User: The target is an ArsR/SmtB family transcription factor from Fibrella forsythiae, and the binder is a nanobody.

Target sequence: MPYQPTSTFEQAAYLLKGIAHPLRMQILKLLEQTPGLSVTDLMDRLQAEQSLVSHHLTRMRRKGLVVAEREGKNAYYSLSDQRFVTIIDLILDSRQLKALLGKAARGLAT

Starting nanobody: QVQLVESGGGLVQVGGSLRLSCVVSGSIDSGYSMGWYRQAPGKRREMVADITGNGGTRYAGSVKGRFTISRDNAKKTSYLQMNNVKPEDTGVYYCRLIFGEIYWGQGTQVTVSS

Predicted starting complex, target first:
Amino acid sequence: MPYQPTSTFEQAAYLLKGIAHPLRMQILKLLEQTPGLSVTDLMDRLQAEQSLVSHHLTRMRRKGLVVAEREGKNAYYSLSDQRFVTIIDLILDSRQLKALLGKAARGLAT
Amino acid sequence: QVQLVESGGGLVQVGGSLRLSCVVSGSIDSGYSMGWYRQAPGKRREMVADITGNGGTRYAGSVKGRFTISRDNAKKTSYLQMNNVKPEDTGVYYCRLIFGEIYWGQGTQVTVSS
């Protein structure tokens, strides 16, 4: 069966672009730890405005990174796949990121 | 192609215990999360317990301390241990899986009698 790497990698890149935002990464990490968080729960934990949290949740849901379930009047969000956080954790533990953080902490980049 | 099969429902006396099981069949990996919901006659389906792939849990207030959710990843199985059951625990219990999208089982009846 012929492999079509360009189309596959384009779809993978589209998905990764959905993760590649500081707030979205934080949302995904919180959802790994606690299933079913509402917009209000996320606002409180992230110290972020409702419109900003809702905006990112809508984008992530459309890309299939999170699912929403209604419980009473509220929508509760969960990870669609726990492996999206595994990707984030691998980056957070990378030698390159640790080096960048070390430079920023010491002010060496200025 | 993912299917959920609940088992372990039945009749249980007030104060008794019951263990529900939910087996996932089909092609699935470790990235999934599982949960249990219930629906009593005339009421909305409500969350009972939820567990993430890393083992993080959430419980409805009405069952906390009495029910325990767990998972056996090798068997692709979630368990709901129901202790000290009450009449209000009567209902149809549904297994719910999140793996890319949401999947539901057909439900298993739990009836608590005095």
């Amino acid at each position: 069966m012929p492999y079509q790497p360009t189309s596959t990698f384009e779809q993978a890149a589209y998905l990764l672009k959905g993760i590649a935002h500081p707030l979205r990464m934080q949302i995904l990490k919180l959802l790994e730890q606690t299933p079913g968080l509402s917009v209000t729960d996320l606002m409180d934990r992230l110290q972020a405005e409702q419109s900003l949290v809702s905006h990112h949740l809508t984008r992530m849901r459309r890309k299939g990174l999170v699912v929403a379930e209604r419980e009473g009047k509220n929508a509760y969000y969960s990870l669609s796949d726990q492996r999206f956080v595994t990707i984030i954790d691998l980056i957070l533990d990378s030698r390159q990121l640790k080096a960048l953080l070390g430079k920023a902490a010491r002010g060496l980049a200025t | 192609q993912v299917q959920l099969v609940e088992s372990g429902g039945g009749l249980v006396q007030v104060g008794g215990s019951l263990r529900l099981s939910c087996v996932v069949s089909g092609s699935i990996d470790s990235g999934y999360s599982m949960g249990w919901y219930r629906q009593a006659p005339g009421k909305r389906r409500e969350m009972v317990a939820d567990i993430t792939g890393n083992g993080g849990t959430r419980y409805a207030g009405s069952v906390k301390g009495r029910f325990t959710i767990s998972r056996d990843n090798a068997k692709k199985t979630s368990y709901l241990q129901m202790n000290n059951v009450k009449p209000e625990d009567t209902g149809v219990y549904y297994c719910r899986l999140i793996f890319g999208e949401i999947y539901w089982g057909q439900g298993t009846q739990v009836t608590v009698s005095s």

Where is the site?

Model: It spans target Leu31 to Leu37, a strand and loop bearing Val67, Glu69 and Glu71, and much of Ser78 to Thr86. Numbering is sequential along each chain. Every structure and binding outcome here is computed, not measured. Each candidate edits the parent, the best nanobody so far.

User: Phe99 in CDR3 grazes target Ser80 and Arg83. Does Phe99Leu disrupt association?

Model: No, predicted association improves, and this becomes the parent. Leu99 rests against target Asp81, and binder Ser30 gains a backbone hydrogen bond to target Arg83. The smaller side chain probably fits more easily.

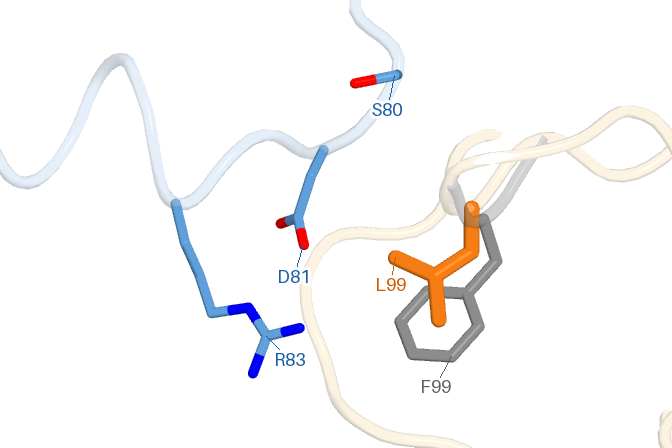
Phe99Leu beside target Ser80, Asp81 and Arg83, with the old side chain gray, the new orange and target residues blue. Throughout, dashed lines are the polar contacts of just the one model drawn; a bond that most other predictions lack is treated as absent in the text.

User: Arg58 in CDR2 lies against target Pro35 and Gly36, hydrogen-bonds to their backbones and salt-bridges Glu71. Does Arg58Asn bind more tightly?

Model: No, predicted binding is essentially unchanged, so the parent stays. Asn58 keeps the Pro35 hydrogen bond and contacts target Thr34 and Pro35, which suggests the salt bridge is dispensable.

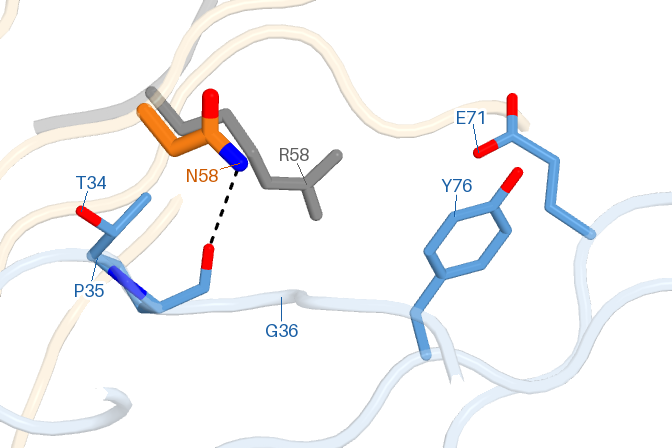
Arg58Asn beside target Thr34, Pro35, Gly36 and Glu71.

User: Ile98 in CDR3 sits against target Val67 and Ser80. Is Ile98Asn favourable?

Model: No, it is predicted to be highly unfavourable, and no reliable complex emerges. A polar amide is probably a poor substitute for hydrocarbon against valine.

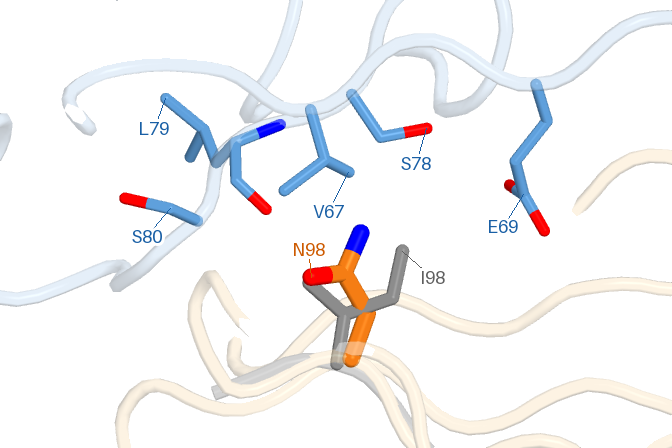
Ile98Asn laid onto the parent's pose, near target Val67, Glu69 and Ser80.

User: Gly56 in CDR2 only brushes target Gln33 and Pro35. Would Gly56Ile lose grip?

Model: Yes, its modelled grip loosens greatly, with no dependable placement on the target. The position may lack room for a side chain, or need glycine's backbone flexibility.

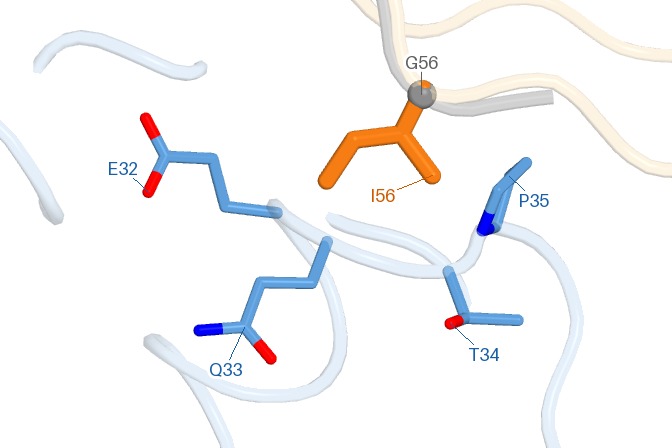
Gly56Ile laid onto the parent's pose, near target Gln33 and Pro35.

User: Arg58 holds target Pro35, Gly36 and Glu71, while Arg96 in CDR3 touches and salt-bridges target Glu69. Tell me if Arg58Val/Arg96Glu compromises binding.

Model: Yes, predicted binding is severely compromised, leaving the contacts uncertain. Valine's side chain cannot hydrogen-bond, and Glu96 would face a like charge in Glu69. Either could be responsible.

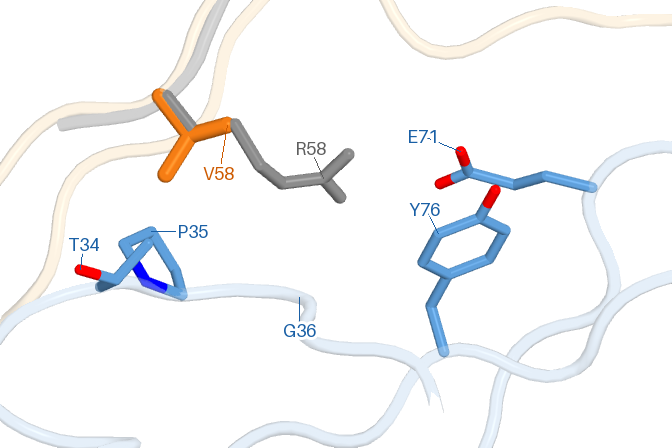
Arg58Val laid onto the parent's pose, near target Pro35, Gly36 and Glu71.

User: Ser30 in CDR1 makes a backbone hydrogen bond to target Arg83. Does Ser30Trp disrupt association?

Model: No, it is predicted to promote association, and Trp30 joins Leu99 in the parent. It keeps that bond and lies against target Arg83 and Thr86, although binder Asp29 stops packing against Arg83. The broad indole ring likely covers helix surface that serine cannot reach.

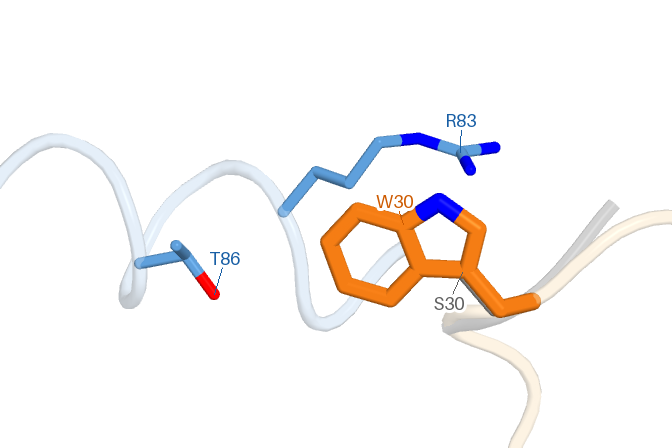
Ser30Trp beside target Arg83 and Thr86.

User: Gly31 in CDR1 hydrogen-bonds to target Gln82, backbone to backbone, and Gly56 skims target Gln33 and Pro35. Does Gly31Thr/Gly56Tyr bind more tightly?

Model: No, computed binding is far weaker, without a trustworthy arrangement. Both edits add bulk in place of glycine. Crowding would fit the Gly56Ile result, but the two effects cannot be separated.

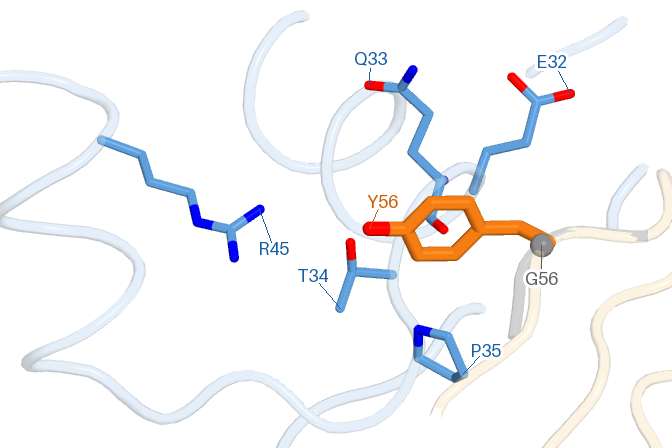
Gly56Tyr laid onto the parent's pose, near target Glu32, Gln33 and Pro35.

User: Asp29 in CDR1 forms a salt bridge with target Arg83. Is Asp29Asn a favourable change?

Model: No, the prediction is unfavourable. Asn29 still touches Arg83, and binder Gly53 gains a backbone hydrogen bond to target Gln82. Since the amide is similar in size but neutral, the lost charge pairing is the likely cost.

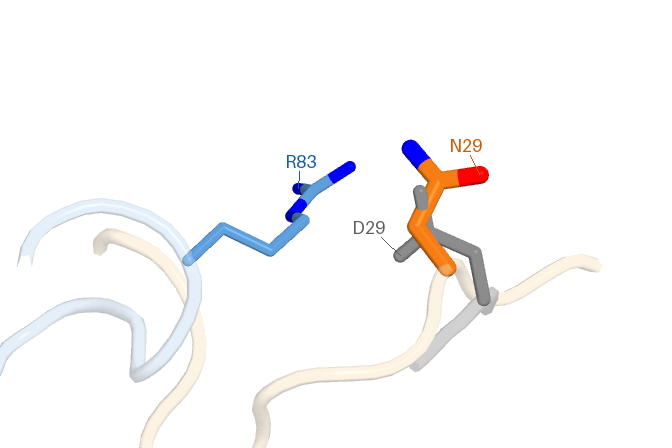
Asp29Asn beside target Arg83.

User: Asn54 in CDR2 touches and hydrogen-bonds to target Glu32. Would Asn54Asp lose grip?

Model: Yes, its grip is expected to loosen. Asp54 remains against Glu32 but loses the hydrogen bond. A donor has become a negative charge beside another, so repulsion probably contributes.

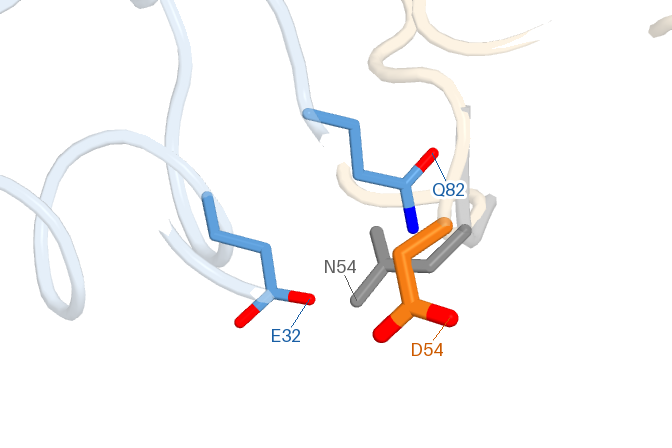
Asn54Asp beside target Glu32 and Gln82.

User: In this parent, Arg58 contacts target Pro35 and Gly36 and hydrogen-bonds to the Pro35 backbone. Tell me if Arg58Leu compromises binding.

Model: Yes, predicted binding falls sharply, and no convincing complex forms. Arginine and asparagine can both donate a side-chain hydrogen bond to that backbone. Leucine cannot, which may explain the difference.

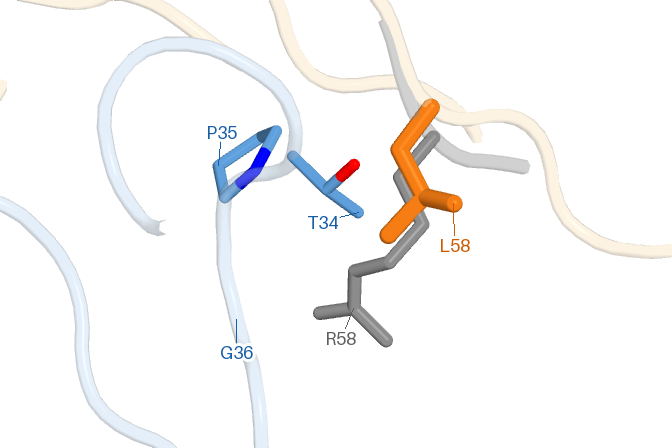
Arg58Leu beside target Thr34, Pro35 and Gly36.

User: Gly31 bonds to the backbone of target Gln82, and Leu99 rests on target Asp81. Does Gly31Arg/Leu99Tyr disrupt association?

Model: Yes, modelled association weakens. Arg31 keeps the backbone bond and contacts target Gln82 and Arg83, bringing positive charges together. Tyr99 hydrogen-bonds to Arg83, while binder Trp30 loses both its contacts with that residue. Disturbance around Arg83 is a plausible cause, though neither edit can be singled out.

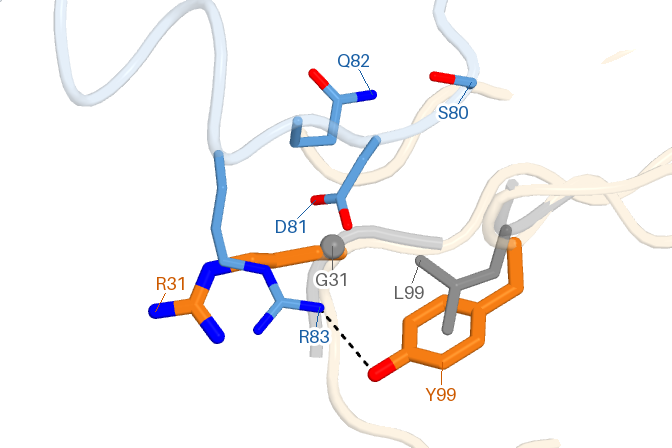
Gly31Arg/Leu99Tyr beside target Ser80, Asp81, Gln82 and Arg83.

User: Gly53 in CDR2 scarcely reaches target Gln82, and Arg58 holds target Pro35 and Gly36. Does Gly53Tyr/Arg58Asn bind more tightly?

Model: Yes, it is predicted to bind far more tightly, and both edits enter the parent. Tyr53 and binder Trp30 now press against Gln82. Asn58 contacts target Thr34 and Pro35, keeping the backbone hydrogen bond. Binder Thr52 replaces Asn54 in packing against target Glu32, and binder Glu46 nears the like charge of target Glu71. The new ring plausibly drives the gain, since Arg58Asn alone is neutral, but that comparison involves an earlier parent.

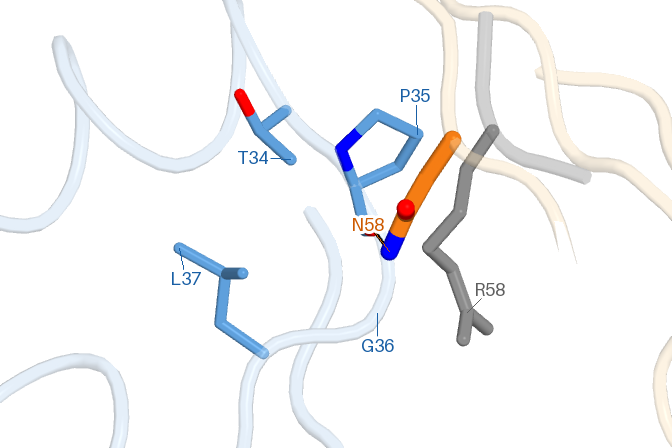
Arg58Asn beside target Thr34, Pro35, Gly36 and Leu37.

User: Tyr53 now lies against target Gln82. Is Tyr53Lys favourable?

Model: No, it is computed to be very unfavourable, with no reliable docking. A flexible, charged chain probably cannot replace the flat surface that the ring offers glutamine.

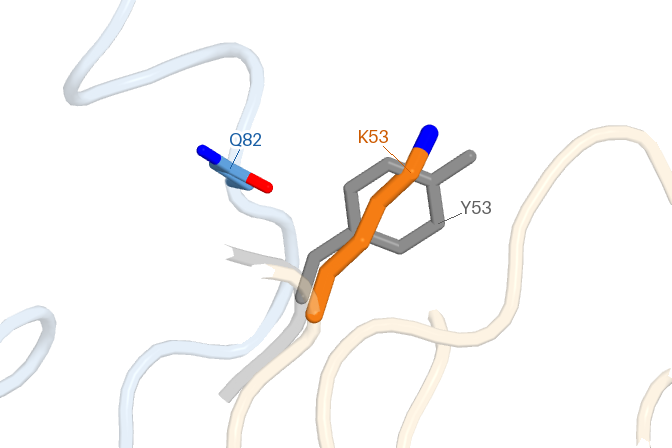
Tyr53Lys beside target Gln82.

User: Thr52 in CDR2 contacts target Glu32 and Pro35 and hydrogen-bonds to the Glu32 backbone. Leu99 meets target Asp81. Would Thr52Ser/Leu99Val lose grip?

Model: Yes, its predicted grip loosens greatly. Ser52 keeps its Glu32 contacts but loses Pro35, and Val99 hardly reaches target Ser80 and Asp81. Binder Trp30 loses target Thr86, although binder Asn58 gains a hydrogen bond to the backbone of target Gly36. Each edit removes a carbon, so poorer packing at either position may be the cause.

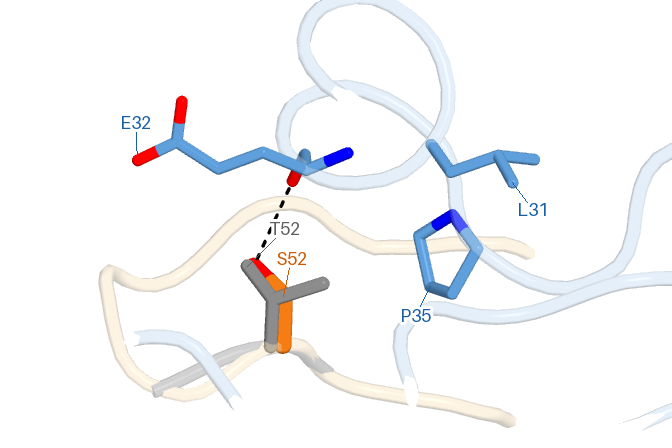
Thr52Ser beside target Leu31, Glu32 and Pro35.

User: Asn54 hydrogen-bonds to target Glu32. Tell me if Asn54His compromises binding.

Model: No, predicted binding is about the same, and the parent keeps Asn54. His54 trades the hydrogen bond for contact with target Gln82. That bond seems replaceable, which points to charge as the trouble with aspartate here.

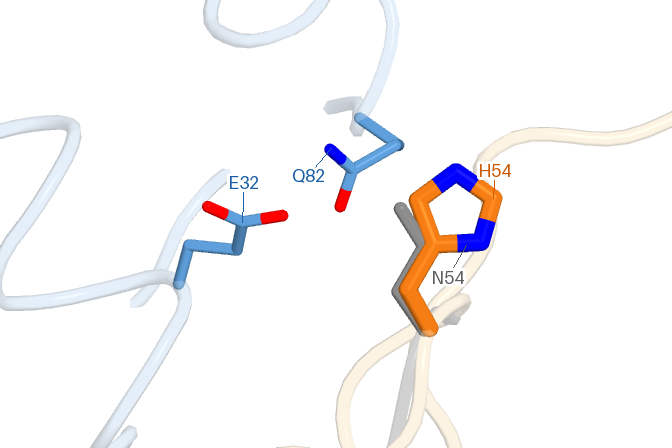
Asn54His beside target Glu32 and Gln82.

User: Gly31 pairs with the backbone of target Gln82, and Asp50 in CDR2 touches target Pro35. Does Gly31Val/Asp50Tyr disrupt association?

Model: Yes, modelled association is badly disrupted, and the new contacts cannot be read with confidence. Either larger side chain might crowd a close approach to the target.

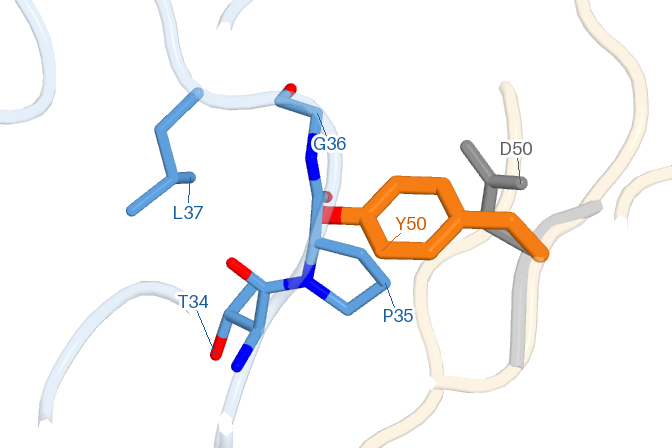
Asp50Tyr laid onto the parent's pose, near target Thr34, Pro35 and Gly36.

User: Asp29 salt-bridges target Arg83, and Tyr53 rests on target Gln82. Does Asp29Glu/Tyr53Leu bind more tightly?

Model: No, expected binding is far weaker. Glu29 only grazes Arg83. Leu53 still meets Gln82, but binder Trp30 loses its Gln82 contact and its backbone bond to Arg83. Keeping charge and hydrophobicity is apparently insufficient, so length or shape may matter at one or both positions.

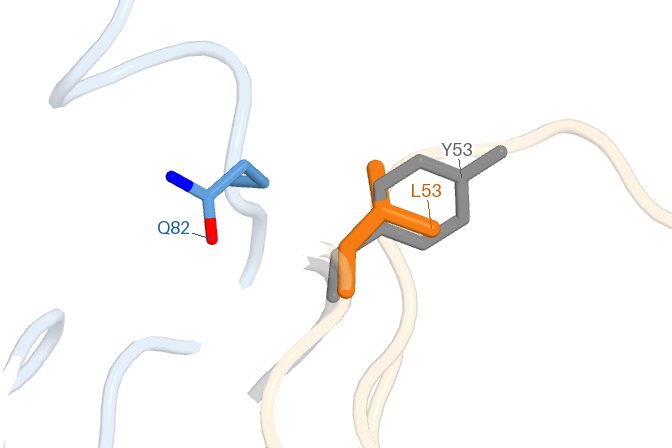
Tyr53Leu beside target Gln82.

User: Thr52 sits against target Glu32 and Pro35, bonded to the Glu32 backbone. Is Thr52Lys favourable?

Model: No, the prediction is strongly unfavourable and yields no credible complex. Although Glu32 offers an opposite charge, lysine is probably too long for a spot where a short hydroxyl side chain reaches the backbone.

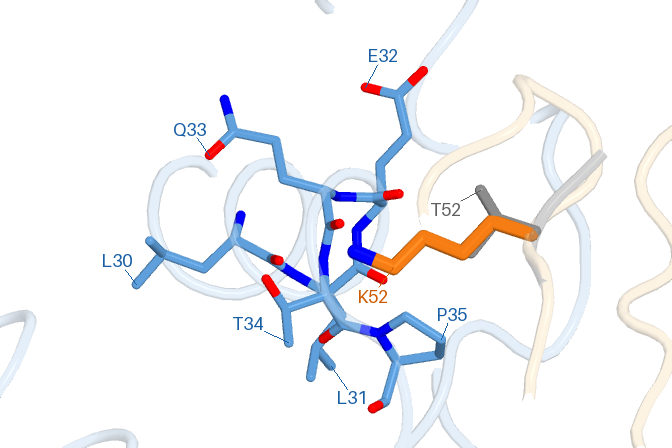
Thr52Lys laid onto the parent's pose, near target Leu31, Glu32 and Pro35.

User: Asn58 contacts target Thr34 and Pro35 and hydrogen-bonds to the Pro35 backbone. Would Asn58Ser lose grip?

Model: No, its predicted grip stays about the same, and the parent is retained. Ser58 gives up Thr34 but keeps both interactions with Pro35, again suggesting that hydrogen bonding matters more than size here.

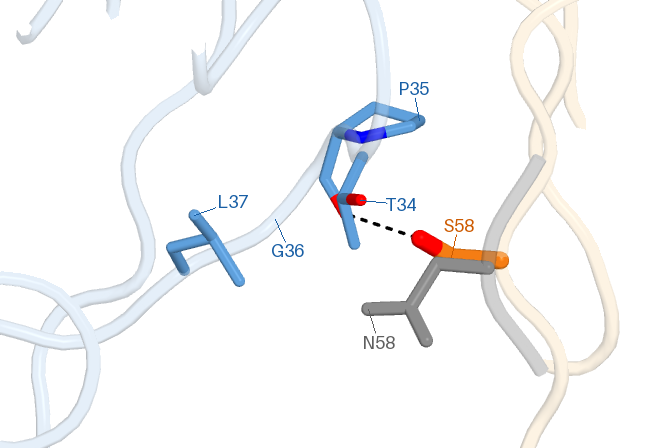
Asn58Ser beside target Thr34, Pro35, Gly36 and Leu37.

User: Which design is best overall?

Model: The one carrying Ser30Trp/Gly53Tyr/Arg58Asn/Phe99Leu. It is predicted to bind far better than the starting nanobody, with a confidently modelled interface.

Final sequence: QVQLVESGGGLVQVGGSLRLSCVVSGSIDWGYSMGWYRQAPGKRREMVADITYNGGTNYAGSVKGRFTISRDNAKKTSYLQMNNVKPEDTGVYYCRLILGEIYWGQGTQVTVSS

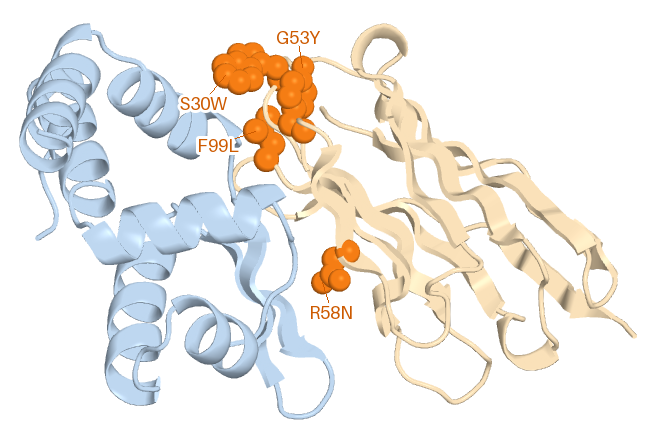
The whole final complex, with the target pale blue, the binder pale orange and side chains that differ from the start as orange spheres.

User: What does this target want from a binder?

Model: Around target Gln82, Arg83 and Thr86, the predictions favour broad aromatic side chains, binder Trp30 and Tyr53, with Asp29 supplying a negative charge for Arg83. Binder Gly31 and Gly100 add backbone hydrogen bonds to target Gln82 and Ser80.

Around target Glu32 and Pro35, they favour side chains that hydrogen-bond to the backbone: a compact threonine at binder position 52, and a donor such as asparagine, serine or arginine at 58. Position 54 accepts asparagine or histidine.

In CDR3, they favour aliphatic packing, with Ile98 against target Val67 and Ser80, and Leu99 against target Asp81. Binder Tyr37, Arg96 and Ile102 surround target Glu69, though no candidate isolates their contributions.

The predictions argue against a polar amide at binder position 98, a neutral amide at 29, an acid at 54, lysine at 52 or 53, and a purely hydrophobic side chain at 58. They also favour keeping Gly56 and, less certainly because it is only edited in pairs, Gly31.